# Editing a helical minibinder against a cupin domain protein

The binder covers a surface of strands and adjoining loops on its target, a cupin domain protein from Planctomycetia. Acidic side chains are spread across this surface, among histidines and a few aromatic and aliphatic residues. The binder has 74 residues and makes nearly all its contacts through helix 3.

Target sequence: MQQNLFGNIPSSLPDELIETLASGDKVRVERIVSQGHHSAEDFWYDQEEAEWVLLLKGNARLVFQDPAEAVELQPGDYVLIAAHRKHRVDWTAPDTQTIWLAVFFRESTDD

Starting binder sequence: DLDRLAARARRLADELARNGLSLAAEDARFALEQIEAWYEERRDSGDPERRRAVRIDYRRMLIRAMRRMSQLLQ

Here is the predicted structure of the unmutated complex.
Amino acid sequence: MQQNLFGNIPSSLPDELIETLASGDKVRVERIVSQGHHSAEDFWYDQEEAEWVLLLKGNARLVFQDPAEAVELQPGDYVLIAAHRKHRVDWTAPDTQTIWLAVFFRESTDD
Amino acid sequence: DLDRLAARARRLADELARNGLSLAAEDARFALEQIEAWYEERRDSGDPERRRAVRIDYRRMLIRAMRRMSQLLQ
């Protein structure tokens, strides 16, 4: 049964829509919908998982540390964020919905 | 809203401990304490736009922590 990443999105988004689409032992797939939502300028995510994120619609800017980098994203752009790479969402377009497909995954360990 | 989410995150950490995942539970509880401290320091600070951004980050941090814990319980 097929579903559509552009479907079932409320017209008003006081909070980002964050929805798990699939989950396995070491992988999680999420749809994220933003509209003007962004991080505080002194906030930095530091996560256990690597994150592969694709922007499907809208526009956004991600900011990274170590090394410092800013990435402008348009539809079709993706970024692989290594585990523990500090980053934040600096900006998402306020006048449209920005739709992300994010894949979080952990590298195998031989423990 | 946010209070309910935070409470659920804490219950997931407790569930990790009950399922024998003691190290993961300890890590999760510490992470949640850091998230709470970060939020408490900033929740009433700055102009309205900054406070909104802080709430957005807090919510995201809680959801990500909960999703990671839920995966471990699978």

Every structure and binding effect described here is predicted by computation, not measured. Each step edits the parent, meaning the best binder so far, and edits are carried forward only when they improve on it.

## 1. Arg64Ile

Binder Arg64, in helix 3, rests against target Tyr45 and Phe104, hydrogen-bonds to Gln47 and forms a salt bridge with Glu51. Predicted affinity for the Arg64Ile variant goes down. No reliable bound structure emerges, but a short hydrocarbon side chain presumably cannot replace arginine's polar contacts.

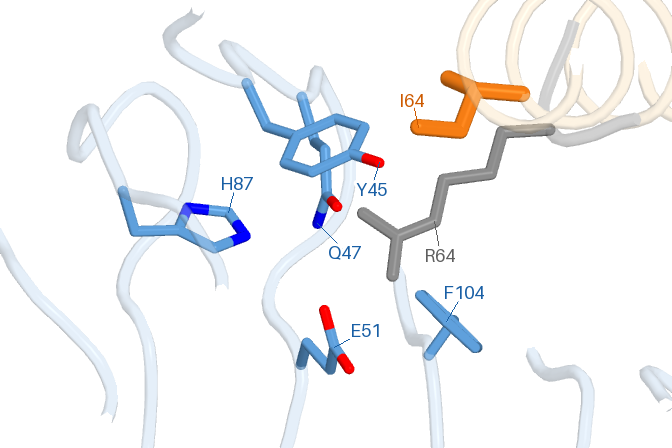
Arg64Ile, with the old side chain in gray, the new one in orange, and target residues including Tyr45, Gln47 and Glu51 in blue. The close-ups each come from a single predicted structure, whose polar contacts are dashed; only those that persist from model to model count as bonds in the text.

## 2. Arg59Asn

Binder Arg59, in helix 3, lies against target Asp15, pairs with its charge and hydrogen-bonds to the Glu16 backbone. All told, the Arg59Asn variant is predicted to bind more weakly. Its placement is uncertain, though asparagine may suit this acidic loop less well.

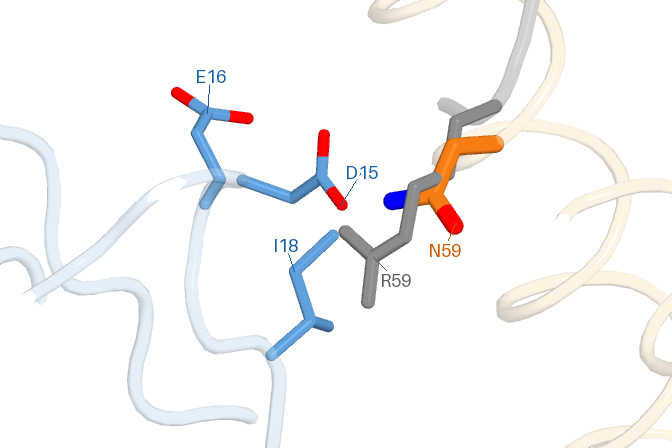
Arg59Asn beside target Asp15, Glu16 and Ile18.

## 3. Ile56Val

Binder Ile56, in helix 3, sits against target His37. Introducing Ile56Val brings a large improvement in predicted binding, and the variant becomes the parent.

Valine keeps the His37 contact. Binder Glu49 and Ala53 now settle against target His38, while binder Arg59 loses its salt bridge to target Asp15. Removing one carbon may let the helix fit more closely against the histidine loop.

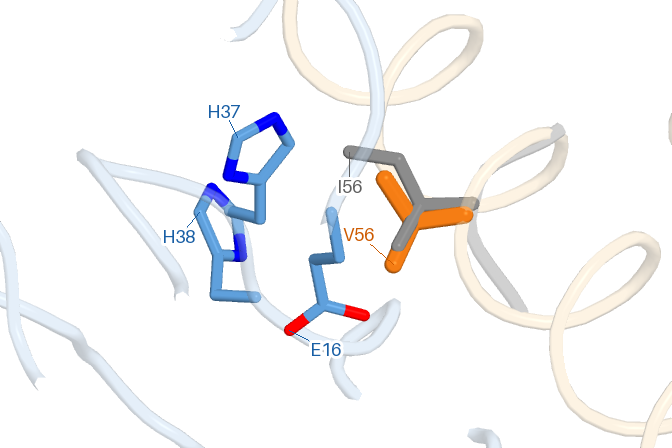
Ile56Val with target Glu16, His37 and His38.

## 4. Ile63Val

Binder Ile63, in helix 3, makes a hydrophobic contact with Ile18 on a target strand. With Ile63Val in place, modelled engagement of the target is far worse than the parent's.

Valine still touches target Ile18, and binder Gln74 gains a hydrogen bond to target Ser23. Looser hydrophobic packing is possible, but the contacts do not explain so large a loss.

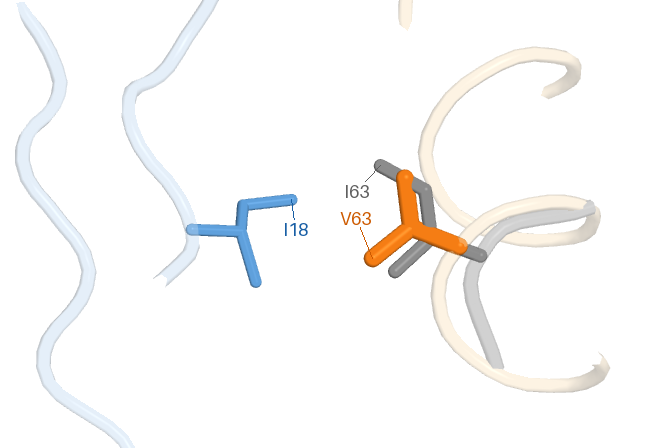
Ile63Val next to target Ile18.

## 5. Val56Ser

Binder Val56 provides the parent's contact with target His37. In the Val56Ser variant, predicted recognition of the target is poorer.

Serine only grazes target His37 and His38. Binder Arg55 gains a salt bridge to target Asp15, but binder Arg60 loses its hydrogen bond to target Tyr45. Since valine outperforms both isoleucine and serine, the site appears to prefer a compact nonpolar group that still reaches the histidine.

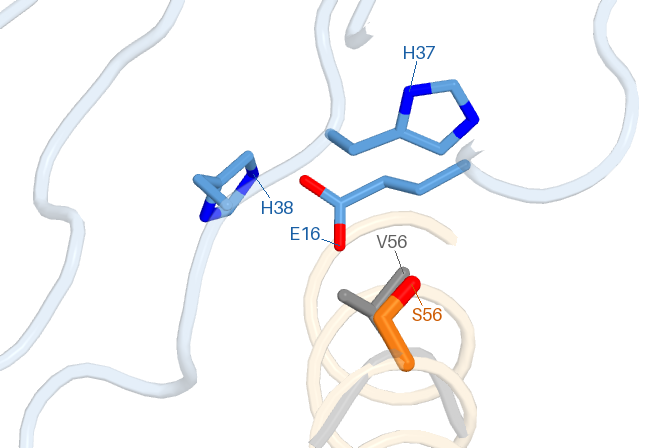
Val56Ser with target Glu16, His37 and His38.

## 6. Arg64Asn

In this parent, binder Arg64 contacts target Tyr45, Gln47 and Glu51. Predicted affinity falls with Arg64Asn.

Asparagine makes no lasting target contact, and binder Arg60 and Gln71 lose hydrogen bonds to target Tyr45 and Val27, respectively. Neither a nonpolar nor a neutral polar replacement matches arginine, suggesting that its reach and positive charge matter.

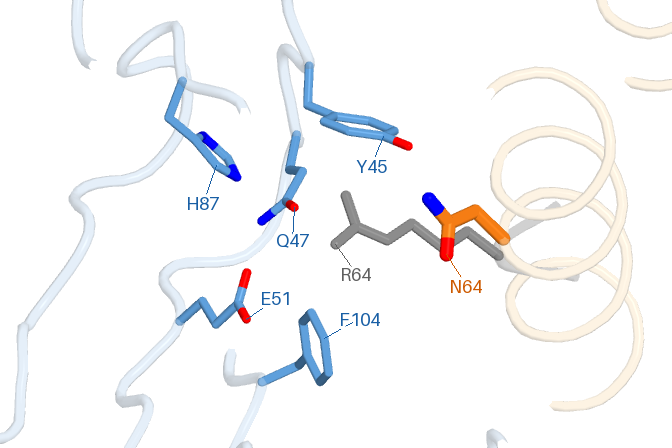
Arg64Asn among target Tyr45, Gln47, Glu51 and Phe104.

## 7. Ala53Gly and Ser70Arg

In helix 3, binder Ala53 rests on target His38 and Ala40, while binder Ser70 has no consistent partner. Overall, the variant with Ala53Gly and Ser70Arg is expected to bind far more weakly.

It has no dependable placement on the target. Glycine removes a contacting methyl group and tends to destabilize helices, while arginine adds bulk and charge; either edit could be responsible.

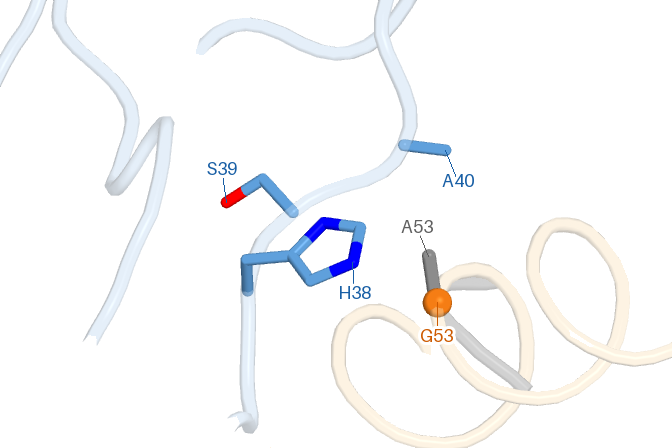
Ala53Gly beside target His38, Ser39 and Ala40.

## 8. Met61Phe

Binder Met61, in helix 3, lies against target Phe43. Introducing Met61Phe causes a steep decline in computed binding. The bound arrangement is uncertain, but a rigid ring may not fit where flexible methionine does.

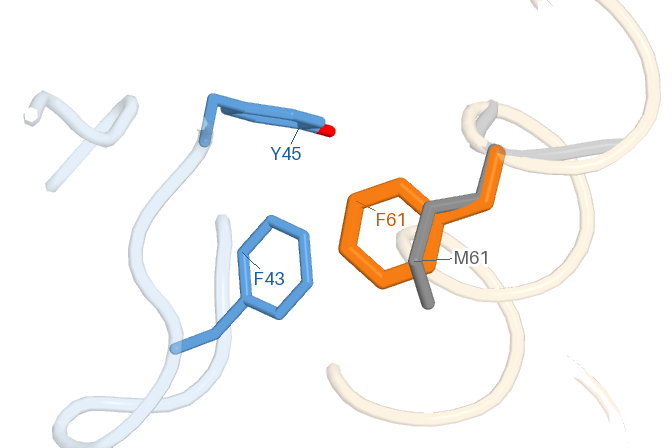
Met61Phe near target Phe43 and Tyr45, with the variant superimposed on the parent's pose.

## 9. Arg67Tyr

Binder Arg67, in helix 3, hydrogen-bonds to target Thr20 and the Ile18 backbone, pairs with Glu30 and presses against the like-charged Arg28. With Arg67Tyr in place, the target is predicted to be engaged less well than by the parent.

Tyrosine lies against target Thr20 and Arg28 without those polar bonds. Binder Gln71 also loses hydrogen bonds to target Val27 and Arg28, so the bulky ring may disturb its neighbor one helical turn away.

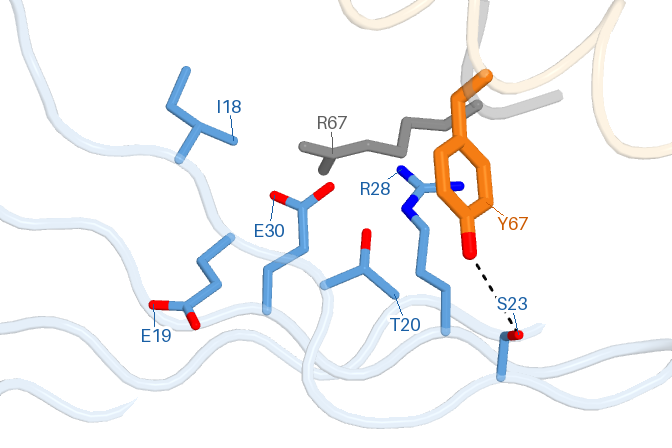
Arg67Tyr among target Ile18, Thr20, Arg28 and Glu30.

## 10. Arg52His and Arg59Asn

Binder Arg52, in helix 3, has no stable target contact, whereas binder Arg59 touches target Asp15 and bonds to the Glu16 backbone. With Arg52His and Arg59Asn, predicted recognition is much poorer.

Histidine merely brushes target Pro14 and His37. Asparagine touches target Asp15 but lacks the backbone bond. The direction agrees with step 2, although the histidine's share cannot be separated.

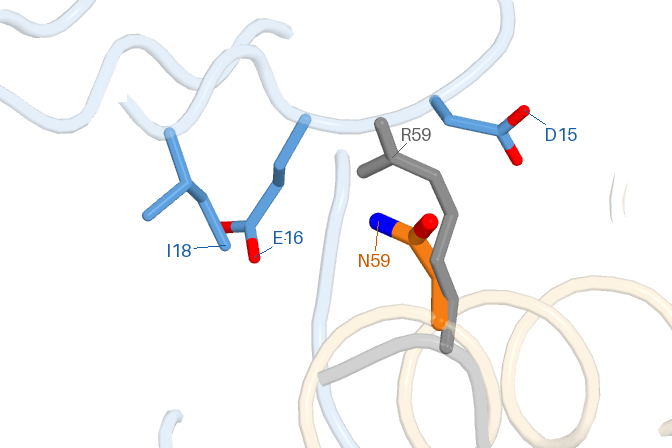
Arg59Asn with target Asp15, Glu16 and Ile18.

## 11. Phe30Ala

Binder Phe30, in helix 2, makes no sustained contact with the target. Predicted affinity for the Phe30Ala variant goes up, and the edit joins Ile56Val in the parent. Alanine makes no such contact either, so the interface contacts do not explain the gain.

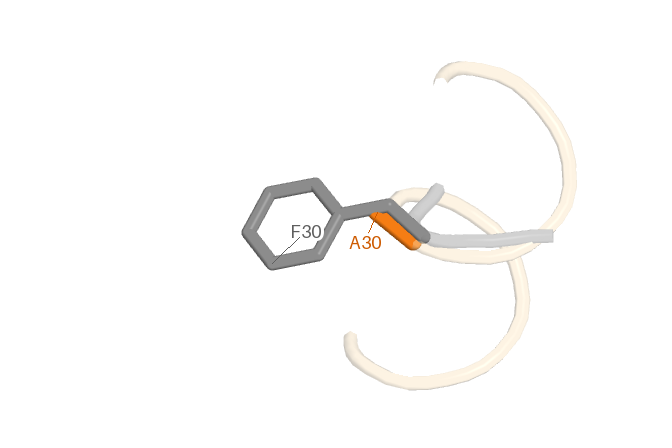
Phe30Ala, with no target residue near enough to draw.

## 12. Asp57Arg and Arg60Gln

In helix 3, binder Asp57 hydrogen-bonds to target Ser39 and the Ala40 backbone and touches Phe43. Binder Arg60 pairs with target Glu16 and lies against Tyr45 and Val89. All told, Asp57Arg with Arg60Gln is predicted to bind far more weakly.

The binder adopts another pose, in which the new arginine bonds to the backbone of target His38 and Ser39 and the glutamine hardly reaches Asp15. Reversing one charge and removing another probably disrupts the central polar contacts, but neither edit is tested alone.

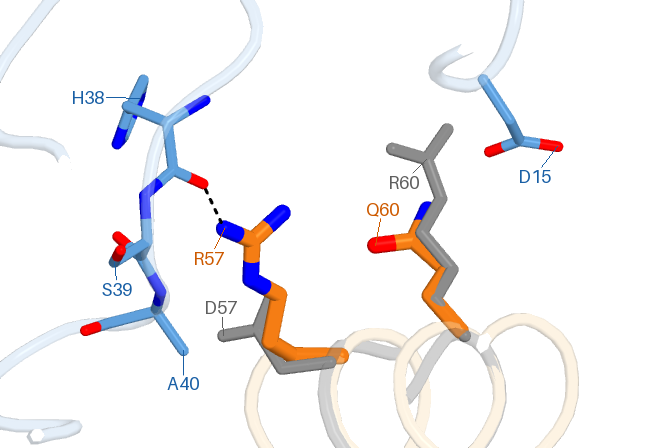
Asp57Arg and Arg60Gln near target Asp15, His38, Ser39 and Ala40, with the parent superimposed on the new pose.

## 13. Arg52Asn and Arg59Phe

Binder Arg52 now skims target Gly36 and His37, and binder Arg59 still contacts target Asp15 and Glu16. Introducing Arg52Asn and Arg59Phe gives essentially no shift in predicted binding, so the parent is retained.

The pose changes, and neither new residue holds a target contact. Binder Arg59 thus seems dispensable in at least one alternative arrangement.

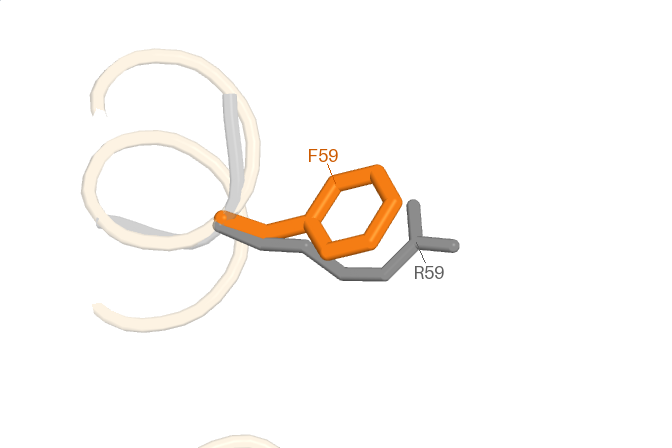
Arg59Phe, with the parent superimposed on the new pose and no target residue near enough to draw.

## 14. Ala65Ser and Arg67Gly

Binder Ala65, in helix 3, has no regular target partner, while binder Arg67 contacts target Ile18, Thr20, Arg28 and Glu30. With Ala65Ser and Arg67Gly in place, modelled engagement is better than the parent's, and both edits are carried forward.

Serine gains no lasting contact, and glycine only grazes target Arg28. Given the tyrosine result, relief of crowding near Arg28 might outweigh the lost polar bonds, but the gain cannot be assigned to either edit.

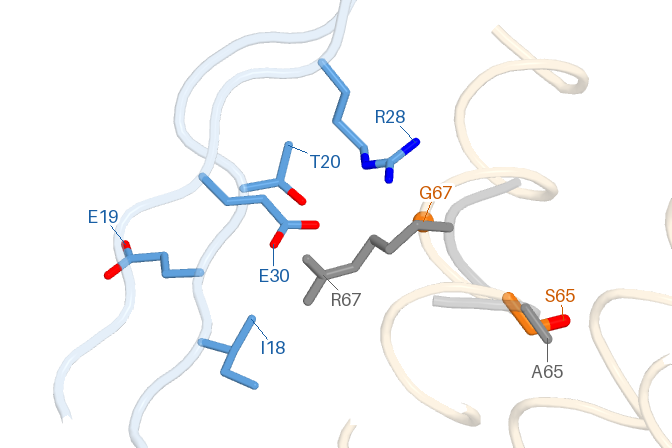
Arg67Gly and Ala65Ser, shown with target Ile18, Thr20, Arg28 and Glu30.

## 15. Gln71Lys

Binder Gln71, late in helix 3, hydrogen-bonds to target Arg28 and the backbone of Gly24 and Val27. Predicted affinity for the Gln71Lys variant drops sharply.

Lysine bonds to the backbone of target Gly24 and Asp25 instead, and binder Arg64 loses its salt bridge to target Glu51. Glutamine's amide both donates and accepts hydrogen bonds, whereas lysine's amine only donates, which likely makes it a poor match here.

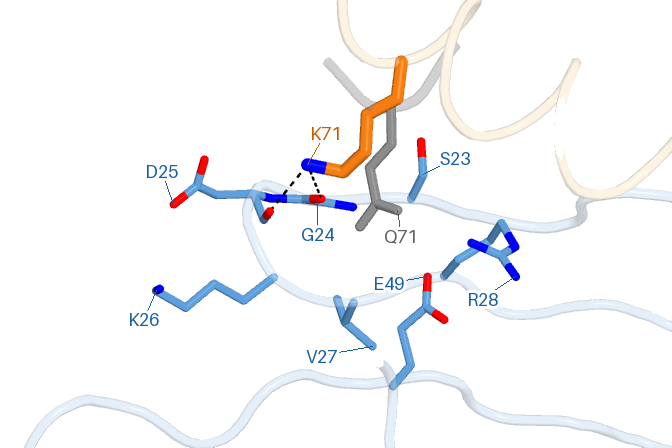
Gln71Lys beside target Gly24, Asp25, Val27 and Arg28.

## 16. Glu49Met and Gln74Tyr

Binder Glu49, in helix 3, hydrogen-bonds to target His38, and binder Gln74, in the terminal loop, to target Ser23. Overall, the variant with Glu49Met and Gln74Tyr is expected to bind much more weakly.

The binder sits differently, and neither replacement maintains a target contact. Losing polar anchors at both ends of the interface is a plausible cause, though their separate contributions are unknown.

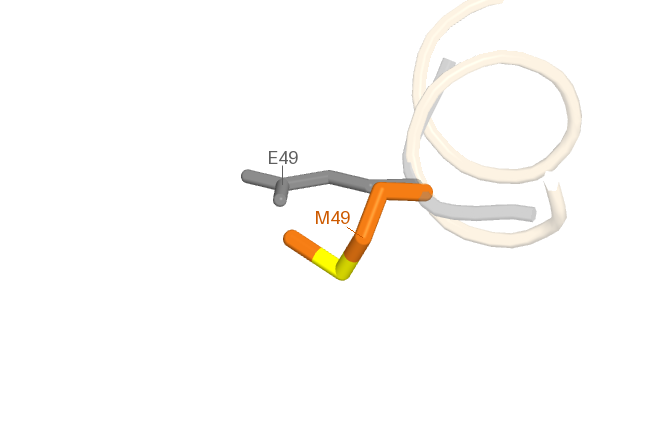
Glu49Met, with the parent superimposed on the new pose and no target residue near enough to draw.

## 17. Arg68Met

Binder Arg68, in helix 3, rests against target Glu49 and forms a salt bridge with it. Introducing Arg68Met brings a decline in predicted binding. Methionine touches target Glu48 and Glu49 but cannot complement their charges, which probably accounts for the loss.

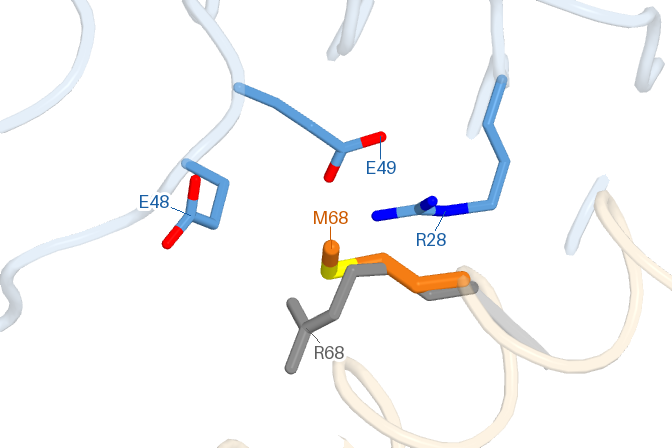
Arg68Met near target Arg28, Glu48 and Glu49.

## The final design and what the target favors

The best design is the step 14 variant, which carries Phe30Ala, Ile56Val, Ala65Ser and Arg67Gly. Its predicted binding is far better than the starting design's, and its interface is modelled with confidence.

Final binder sequence: DLDRLAARARRLADELARNGLSLAAEDARAALEQIEAWYEERRDSGDPERRRAVRVDYRRMLIRSMGRMSQLLQ

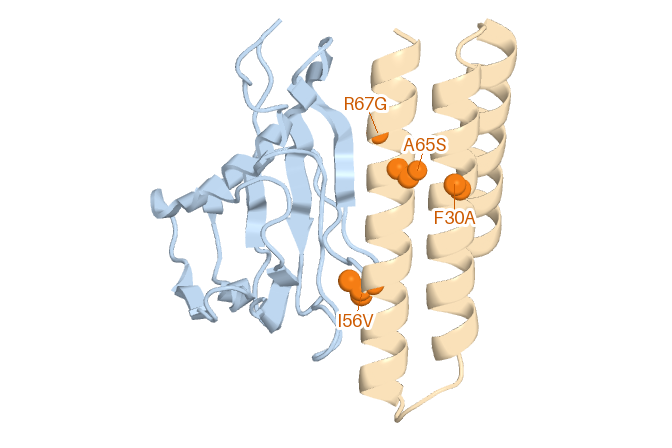
The final complex, with the target in pale blue, the binder in pale orange and side chains that differ from the start as orange spheres.

The predictions favor a helix that meets the target's acidic residues with long, positive side chains. Single edits support binder Arg64 opposite target Glu51, binder Arg68 opposite target Glu49 and, in the original pose, binder Arg59 beside target Asp15. They also favor an amide at binder position 71. Support for binder Glu49, Asp57, Arg60 and Gln74 as polar anchors, and for Ala53 as a small packing residue, comes only from paired edits.

At nonpolar sites, the predictions favor a close match in size and shape: binder Val56 against target His37, binder Ile63 against target Ile18, and binder Met61 against target Phe43. They also prefer alanine to phenylalanine at binder position 30, and glycine at 67 when accompanied by serine at 65. They disfavor aromatic rings at binder positions 61 and 67, a shorter side chain at 63, serine at 56, lysine at 71 and loss of positive charge at 64 or 68.